The target was shikimate kinase from a Gammaproteobacteria bacterium.

Target sequence: MEKSYPSISIIGMAGSGKTEIGKRLASIFDFDFFDTDQIIEEHFNKSLQSILEEVGYLELRQIEQSTIKDIQLRNCVVATGGSAIYGDQGMRYLKNKTVMIFLDVTFETIKDRGINFSDRGFAKDPNLSVAEEFDNRLELYNKYADIKVDNNSSINQCIKEIIRLVS

Starting minibinder sequence: SQRLEDDKIAILVLAERLVEIAAELERLEPAIARAKGAGDPEEYARLKRRYNFLQIRQPTTRKTRPKAIERVRRALQ

All structures and effects on binding described here were predicted computationally rather than measured.

## Variant 1: R57Y and T61I

With R57Y and T61I in the binder's second helix, predicted binding was far weaker than for the starting design, the first baseline. R57 had rested against target Y5, P6 and S167 and hydrogen-bonded to the V166 backbone, while T61 had hydrogen-bonded to target Y5. The variant could not be placed reliably on the target. Lost polar contacts were a plausible cause, but neither mutation could be blamed individually.

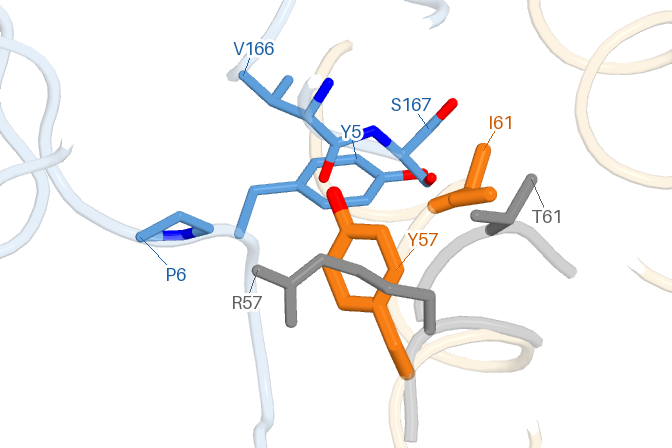
R57Y and T61I overlaid on the baseline pose, with old side chains in gray, new ones in orange and target Y5, P6, V166 and S167 in blue. Only one of the repeated predictions is pictured each time, with dashes for its possible hydrogen bonds; some don't hold up in repeat predictions, and the text doesn't count them.

## Variant 2: T61D

As for T61D alone, predicted binding suffered severely. The threonine that had hydrogen-bonded to target Y5 gave way to a charged aspartate, and no dependable pose emerged. Aspartate can accept hydrogen bonds, so polarity alone appeared insufficient here.

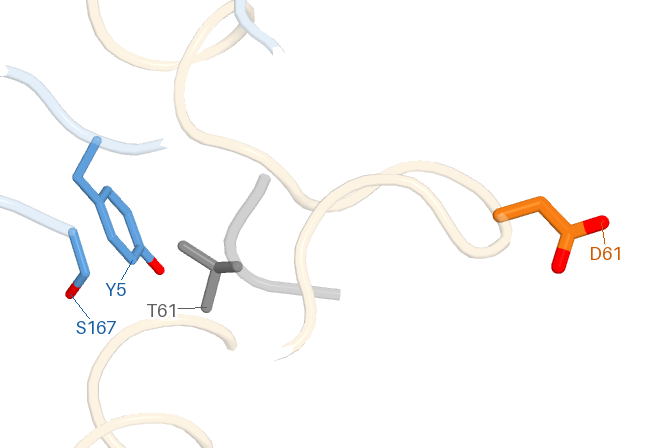
T61D overlaid on the baseline pose, with target Y5 and S167.

## Variant 3: L12P, T60R and A68L

The combination of L12P, T60R and A68L was predicted to stabilize binding, and it became the baseline. Binder T60 had lain against target S4 and Y5, whereas the longer arginine reached K3 and Y5 and hydrogen-bonded to the V166 backbone. Farther along the second helix, L68 grazed target I28, while position 12 had no lasting contact before or after.

Binder R3 also gained a salt bridge to target D30, and R57 exchanged its contacts with target Y5 and P6 for contact with V166 and a hydrogen bond to the L165 backbone. The bond from T61 to target Y5 disappeared. Better engagement of the target's C-terminus may have helped, although no mutation was isolated.

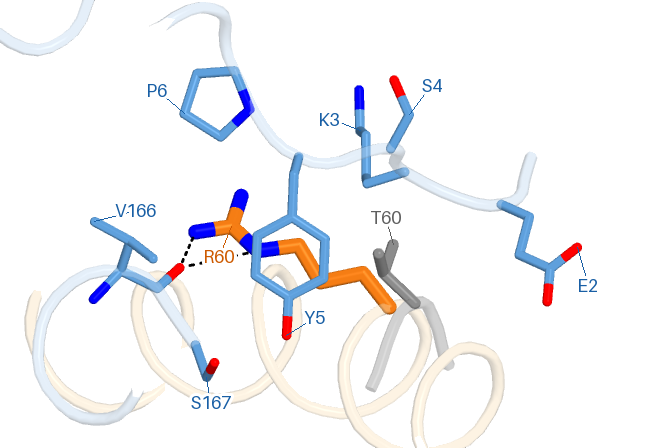
T60R with target E2, K3, S4, Y5, P6, V166 and S167.

## Variant 4: L14P and I21E

With L14P and I21E in the first helix, modelled binding was much weaker than for the baseline. L14 had made hydrophobic contact with target I163, and I21 had only brushed target S167. No trustworthy complex was obtained. Proline could have removed the packing and distorted the helix, though the glutamate may also have contributed.

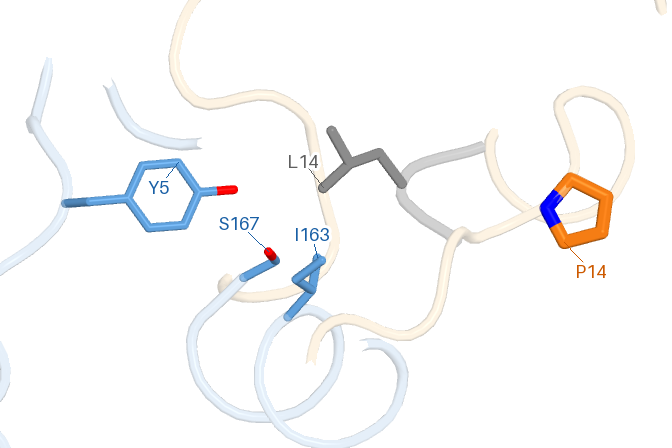
L14P overlaid on the baseline pose, with target Y5, I163 and S167.

## Variant 5: R3L

In the case of R3L, computed binding deteriorated sharply. Near the start of the first helix, R3 had hydrogen-bonded to both the side chain and backbone of target S27 and paired with target D30. Leucine can form none of these interactions, which probably explained why the variant found no well-defined position.

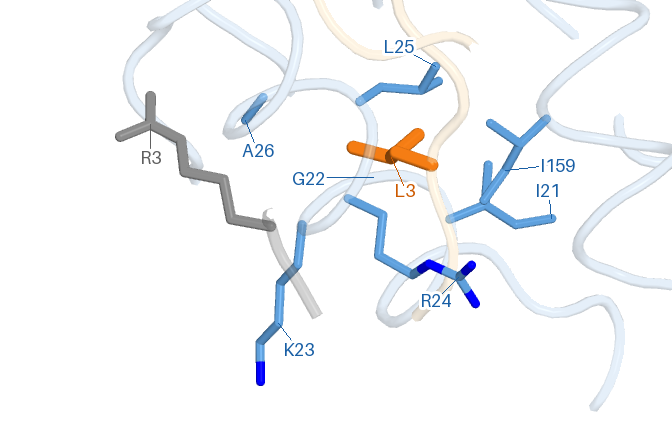
R3L overlaid on the baseline pose, with target I21 through A26 and I159.

## Variant 6: D6S, I9V and L68I

Together, D6S, I9V and L68I were predicted to be strongly destabilizing for binding. Binder D6 had lain against target R24 and I28, forming a salt bridge with R24. I9 had contacted target N156 and K160, and L68 had lightly touched I28. The variant's placement was uncertain. Serine removed a complementary charge and valine shortened a packing group, so several losses may have combined.

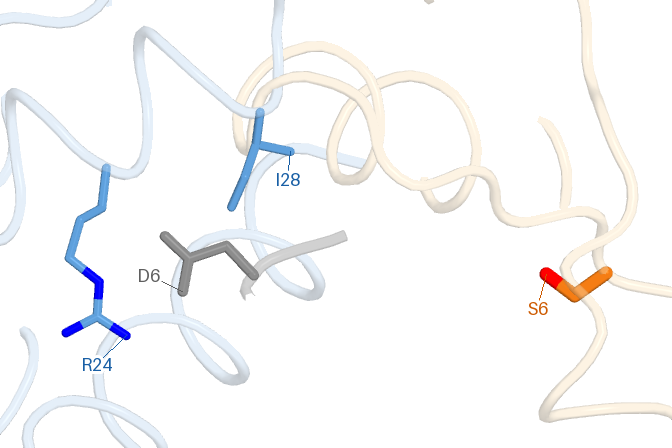
D6S overlaid on the baseline pose, with target R24 and I28.

## Variant 7: I9V, R60Q and K63E

With I9V, R60Q and K63E in place, binding was expected to fall far below the baseline. Besides shortening I9, these mutations replaced the arginine bonded to the target V166 backbone and reversed the charge of K63, which had formed a salt bridge with target E2. No reliable pose resulted. Repulsion between the glutamates was one possible cause among several.

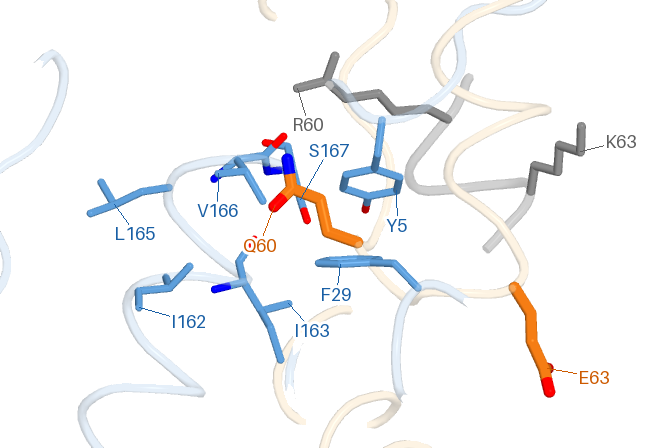
R60Q and K63E overlaid on the baseline pose, with target Y5, F29, I162, I163, L165, V166 and S167.

## Variant 8: R3Y and L68M

As for R3Y with L68M, predicted binding worsened greatly, and the complex could not be modelled with confidence. Tyrosine offers a hydroxyl but cannot reproduce the salt bridge from R3 to target D30. The result therefore agreed with R3L, although altering the light contact between L68 and target I28 may also have mattered.

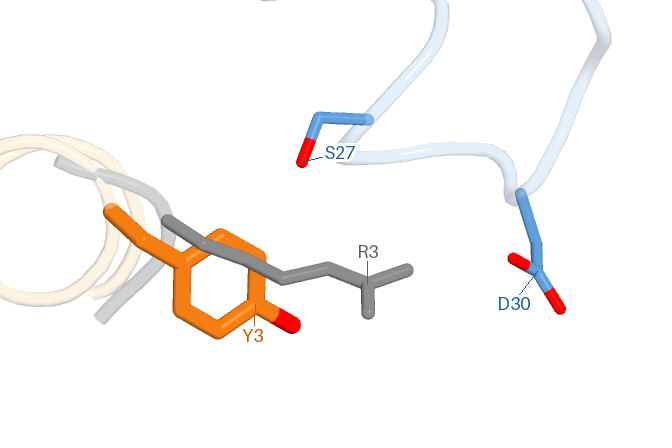
R3Y overlaid on the baseline pose, with target S27 and D30.

## Variant 9: D6G and R71M

The pairing of D6G and R71M was computed to destabilize binding severely. D6 had paired with target R24, while R71, in the second helix, had hydrogen-bonded to the backbone of target S27 and I28. Neither replacement side chain could preserve these interactions, and no credible pose remained. Both binder helices had presumably lost an attachment to the same target helix.

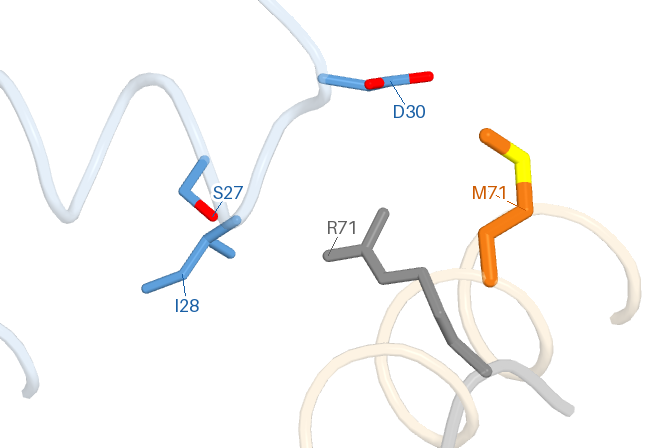
R71M overlaid on the baseline pose, with target S27, I28 and D30.

## Variant 10: E26A

With E26A in place, predicted binding was stronger than for the baseline, and the mutation was carried forward. Neither residue at this first-helix position made persistent contact with the target, so the contacts did not explain the gain. Alanine's high helix propensity may have helped indirectly.

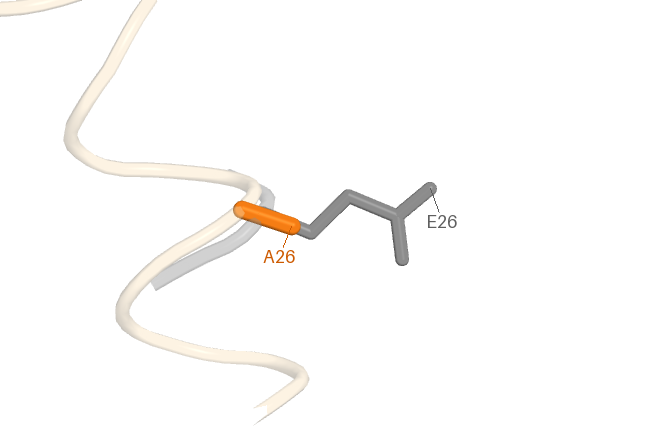
E26A, with no target residue close enough to be drawn.

## Variant 11: I9M and T61S

In the case of I9M with T61S, modelled binding suffered heavily. I9 had sat against target N156 and K160, and T61 by this stage rested on target S167. The variant lacked a dependable pose. Both mutations removed a β-branched side chain and might have loosened the fit, but this variant did not separate their effects.

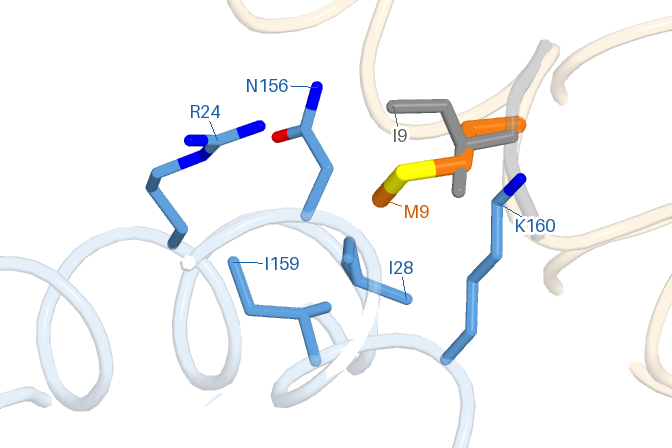
I9M with target R24, I28, N156, I159 and K160.

## Variant 12: K8Q and T61S

The variant carrying K8Q and T61S was predicted to be strongly destabilized in its binding. Position 8 made no lasting target contact in either form. The binder shifted, leaving S61 just touching target E2 and K3 where T61 had contacted S167. L14 gained contact with target Y5, but R3 lost a hydrogen bond to target S27, and R57 lost its hold on target L165 and V166.

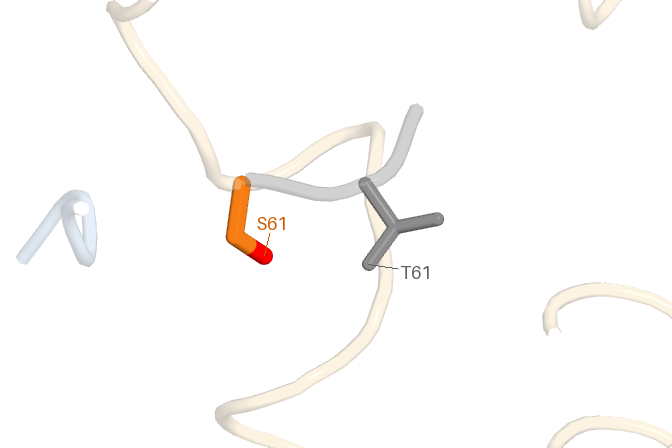
T61S with the old binder overlaid on the new pose and no target residue close enough to be drawn.

## Variant 13: K8Q and I9M

With K8Q and I9M in place, computed binding was far weaker than for the baseline, and no reliable placement was found. Only I9 had steadily contacted the target, at N156 and K160, which made the longer, more flexible methionine the likelier cause. Neither mutation was tested alone, however.

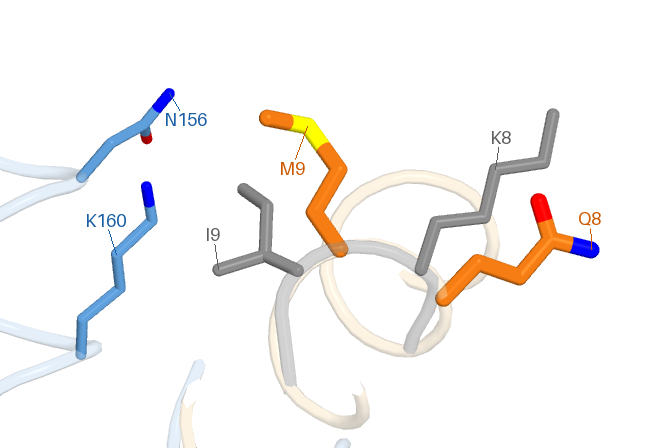
I9M and K8Q overlaid on the baseline pose, with target N156 and K160.

## Variant 14: T61S

As for T61S by itself, predicted binding declined steeply. Serine lost the contact with target S167, and the binder moved. A10 and L14 gained contacts with target I28 and Y5, respectively, but R3 lost its bond to the target S27 backbone, and R57 again released L165 and V166.

Removing one methyl group was thus enough to disturb the modelled interface, and could have accounted for both earlier variants containing T61S. Together with T61D, this suggested a need for threonine's particular shape and neutral polarity.

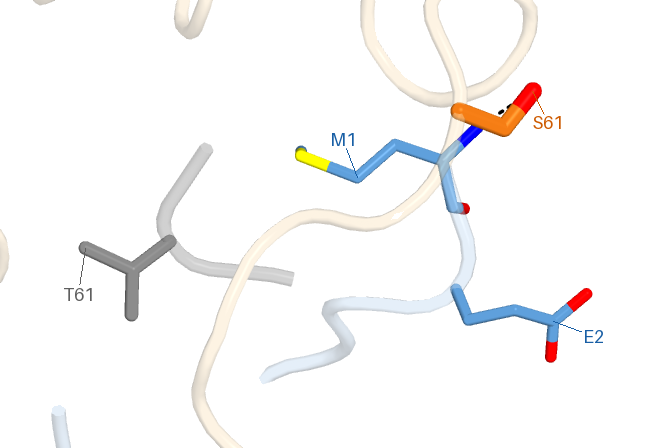
T61S with the old binder overlaid on the new pose, with target M1 and E2.

## Variant 15: R27E and P41E

Together, binder mutations R27E and P41E were predicted to destabilize binding greatly. Neither position, in the first and second helices respectively, had steadily contacted the target, yet the variant had no trustworthy pose. The contacts offered no explanation, though added negative charge might have disturbed the binder itself.

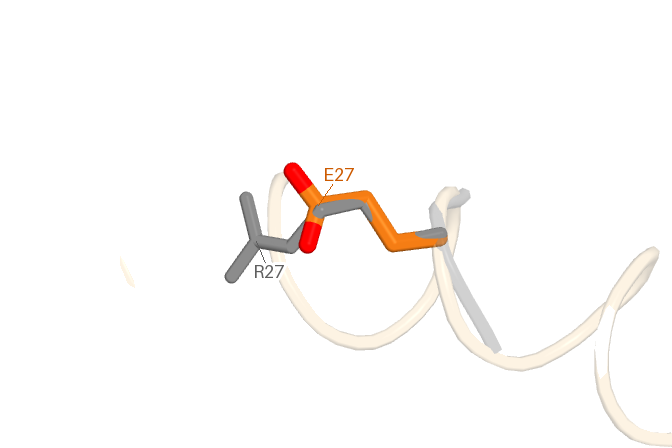
R27E overlaid on the baseline pose, with no target residue close enough to be drawn.

## Variant 16: P41E and P59Q

With P41E and P59Q in place, predicted binding was stronger than for the baseline, and both mutations were retained. Neither position made sustained target contact before or after. However, binder R50 gained a salt bridge to target E2, F53 also came against E2, and binder R17 no longer lay close to the like-charged target R164. R60 gave up its packing against target S4 and Y5.

Removing two prolines may have regularized the second helix and repositioned it along the target's N-terminus. The tolerance of P41E here also pointed to R27E as the likelier liability in the preceding variant.

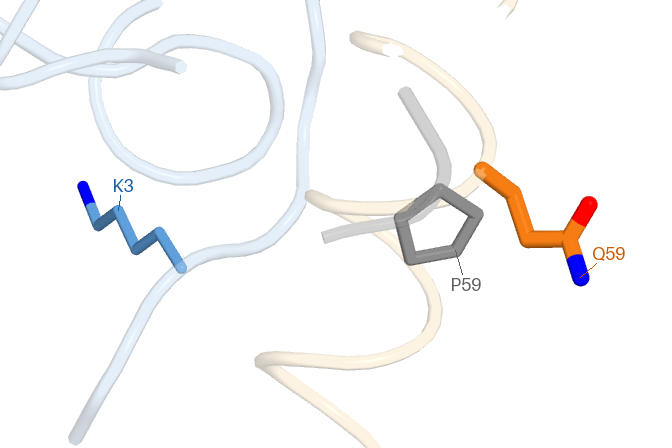
P59Q with target K3.

## Variant 17: L68W

In the case of L68W, modelled binding suffered severely. L68 now sat firmly against target I28, a suitable pairing of aliphatic side chains. With tryptophan, the binder could not be positioned reliably, suggesting that the large ring did not fit this site.

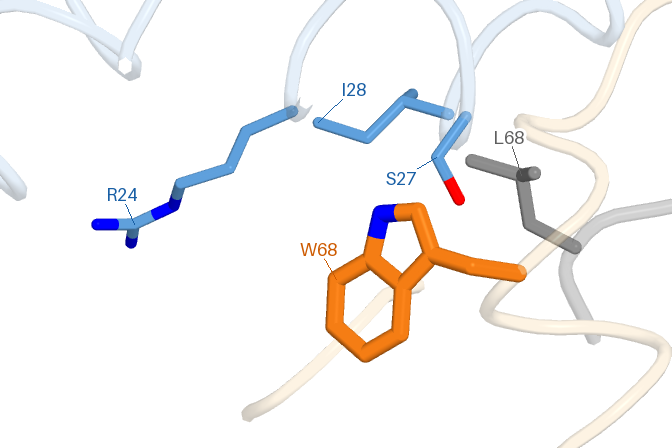
L68W overlaid on the baseline pose, with target R24, S27 and I28.

## Variant 18: R3K, V13A and F53Y

The combination of R3K, V13A and F53Y was predicted to be strongly destabilizing for binding, and it yielded no dependable complex. Lysine kept the charge that R3 had offered target D30 but lacked the guanidinium group that also bonded to S27. Alanine reduced the side chain lying against target K160, I163 and R164, and tyrosine added a hydroxyl to the ring contacting target E2, K3 and S4. Any of these could have contributed.

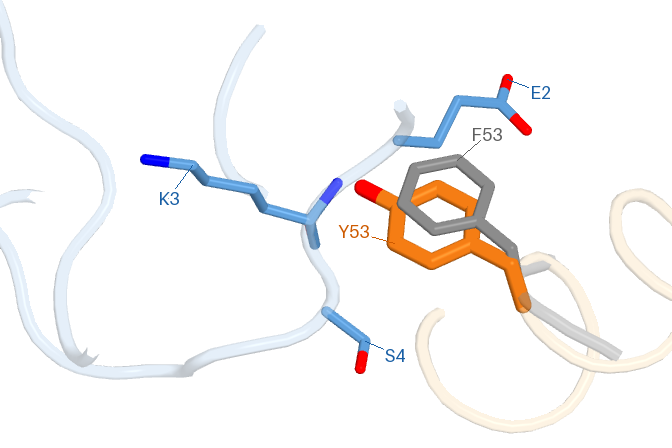
F53Y overlaid on the baseline pose, with target E2, K3 and S4.

## The preferred design and interface

The best design was variant 16, which carried L12P, E26A, P41E, P59Q, T60R and A68L. It had a confidently modelled interface and was predicted to bind far better than the starting design.

Final sequence: SQRLEDDKIAIPVLAERLVEIAAELARLEPAIARAKGAGDEEEYARLKRRYNFLQIRQQRTRKTRPKLIERVRRALQ

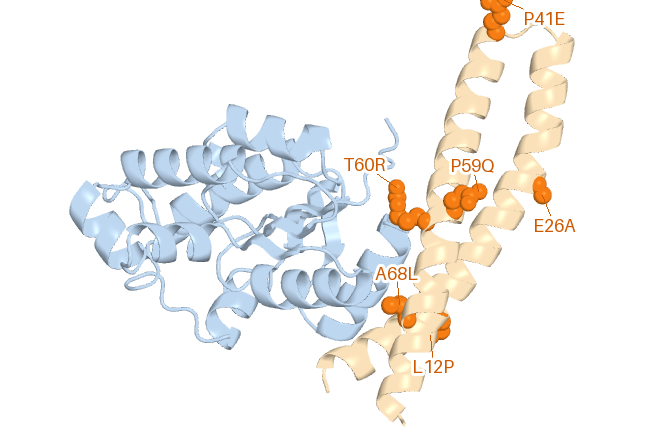
The final complex, with the target in pale blue, the binder in pale orange and side chains differing from the start as orange spheres.

Around the target helix containing R24, S27 and I28, the predictions favored arginine at binder position 3 to engage S27 and D30, and a moderately sized leucine at 68 against I28. They also supported an acidic D6 opposite target R24 and backbone hydrogen bonds from R71, although these two were changed only alongside other mutations.

Along the target's C-terminal helix, the favored designs kept aliphatic I9, V13 and L14 against N156, K160, I163 and R164, with binder E20 pairing with R164. At the target's termini, binder R57 and R60 supplied backbone hydrogen bonds, R17 bonded to S167, R50 complemented E2, and F53 and I56 lay along the N-terminal loop. Threonine was preferred at 61, even though it had no steady contact in the final model.

The clearest changes to avoid, according to the predictions, were leucine at 3, serine or aspartate at 61, and tryptophan at 68. Positions outside the interface also mattered, with the predictions favoring alanine at 26 and the joint replacement of the second-helix prolines at 41 and 59.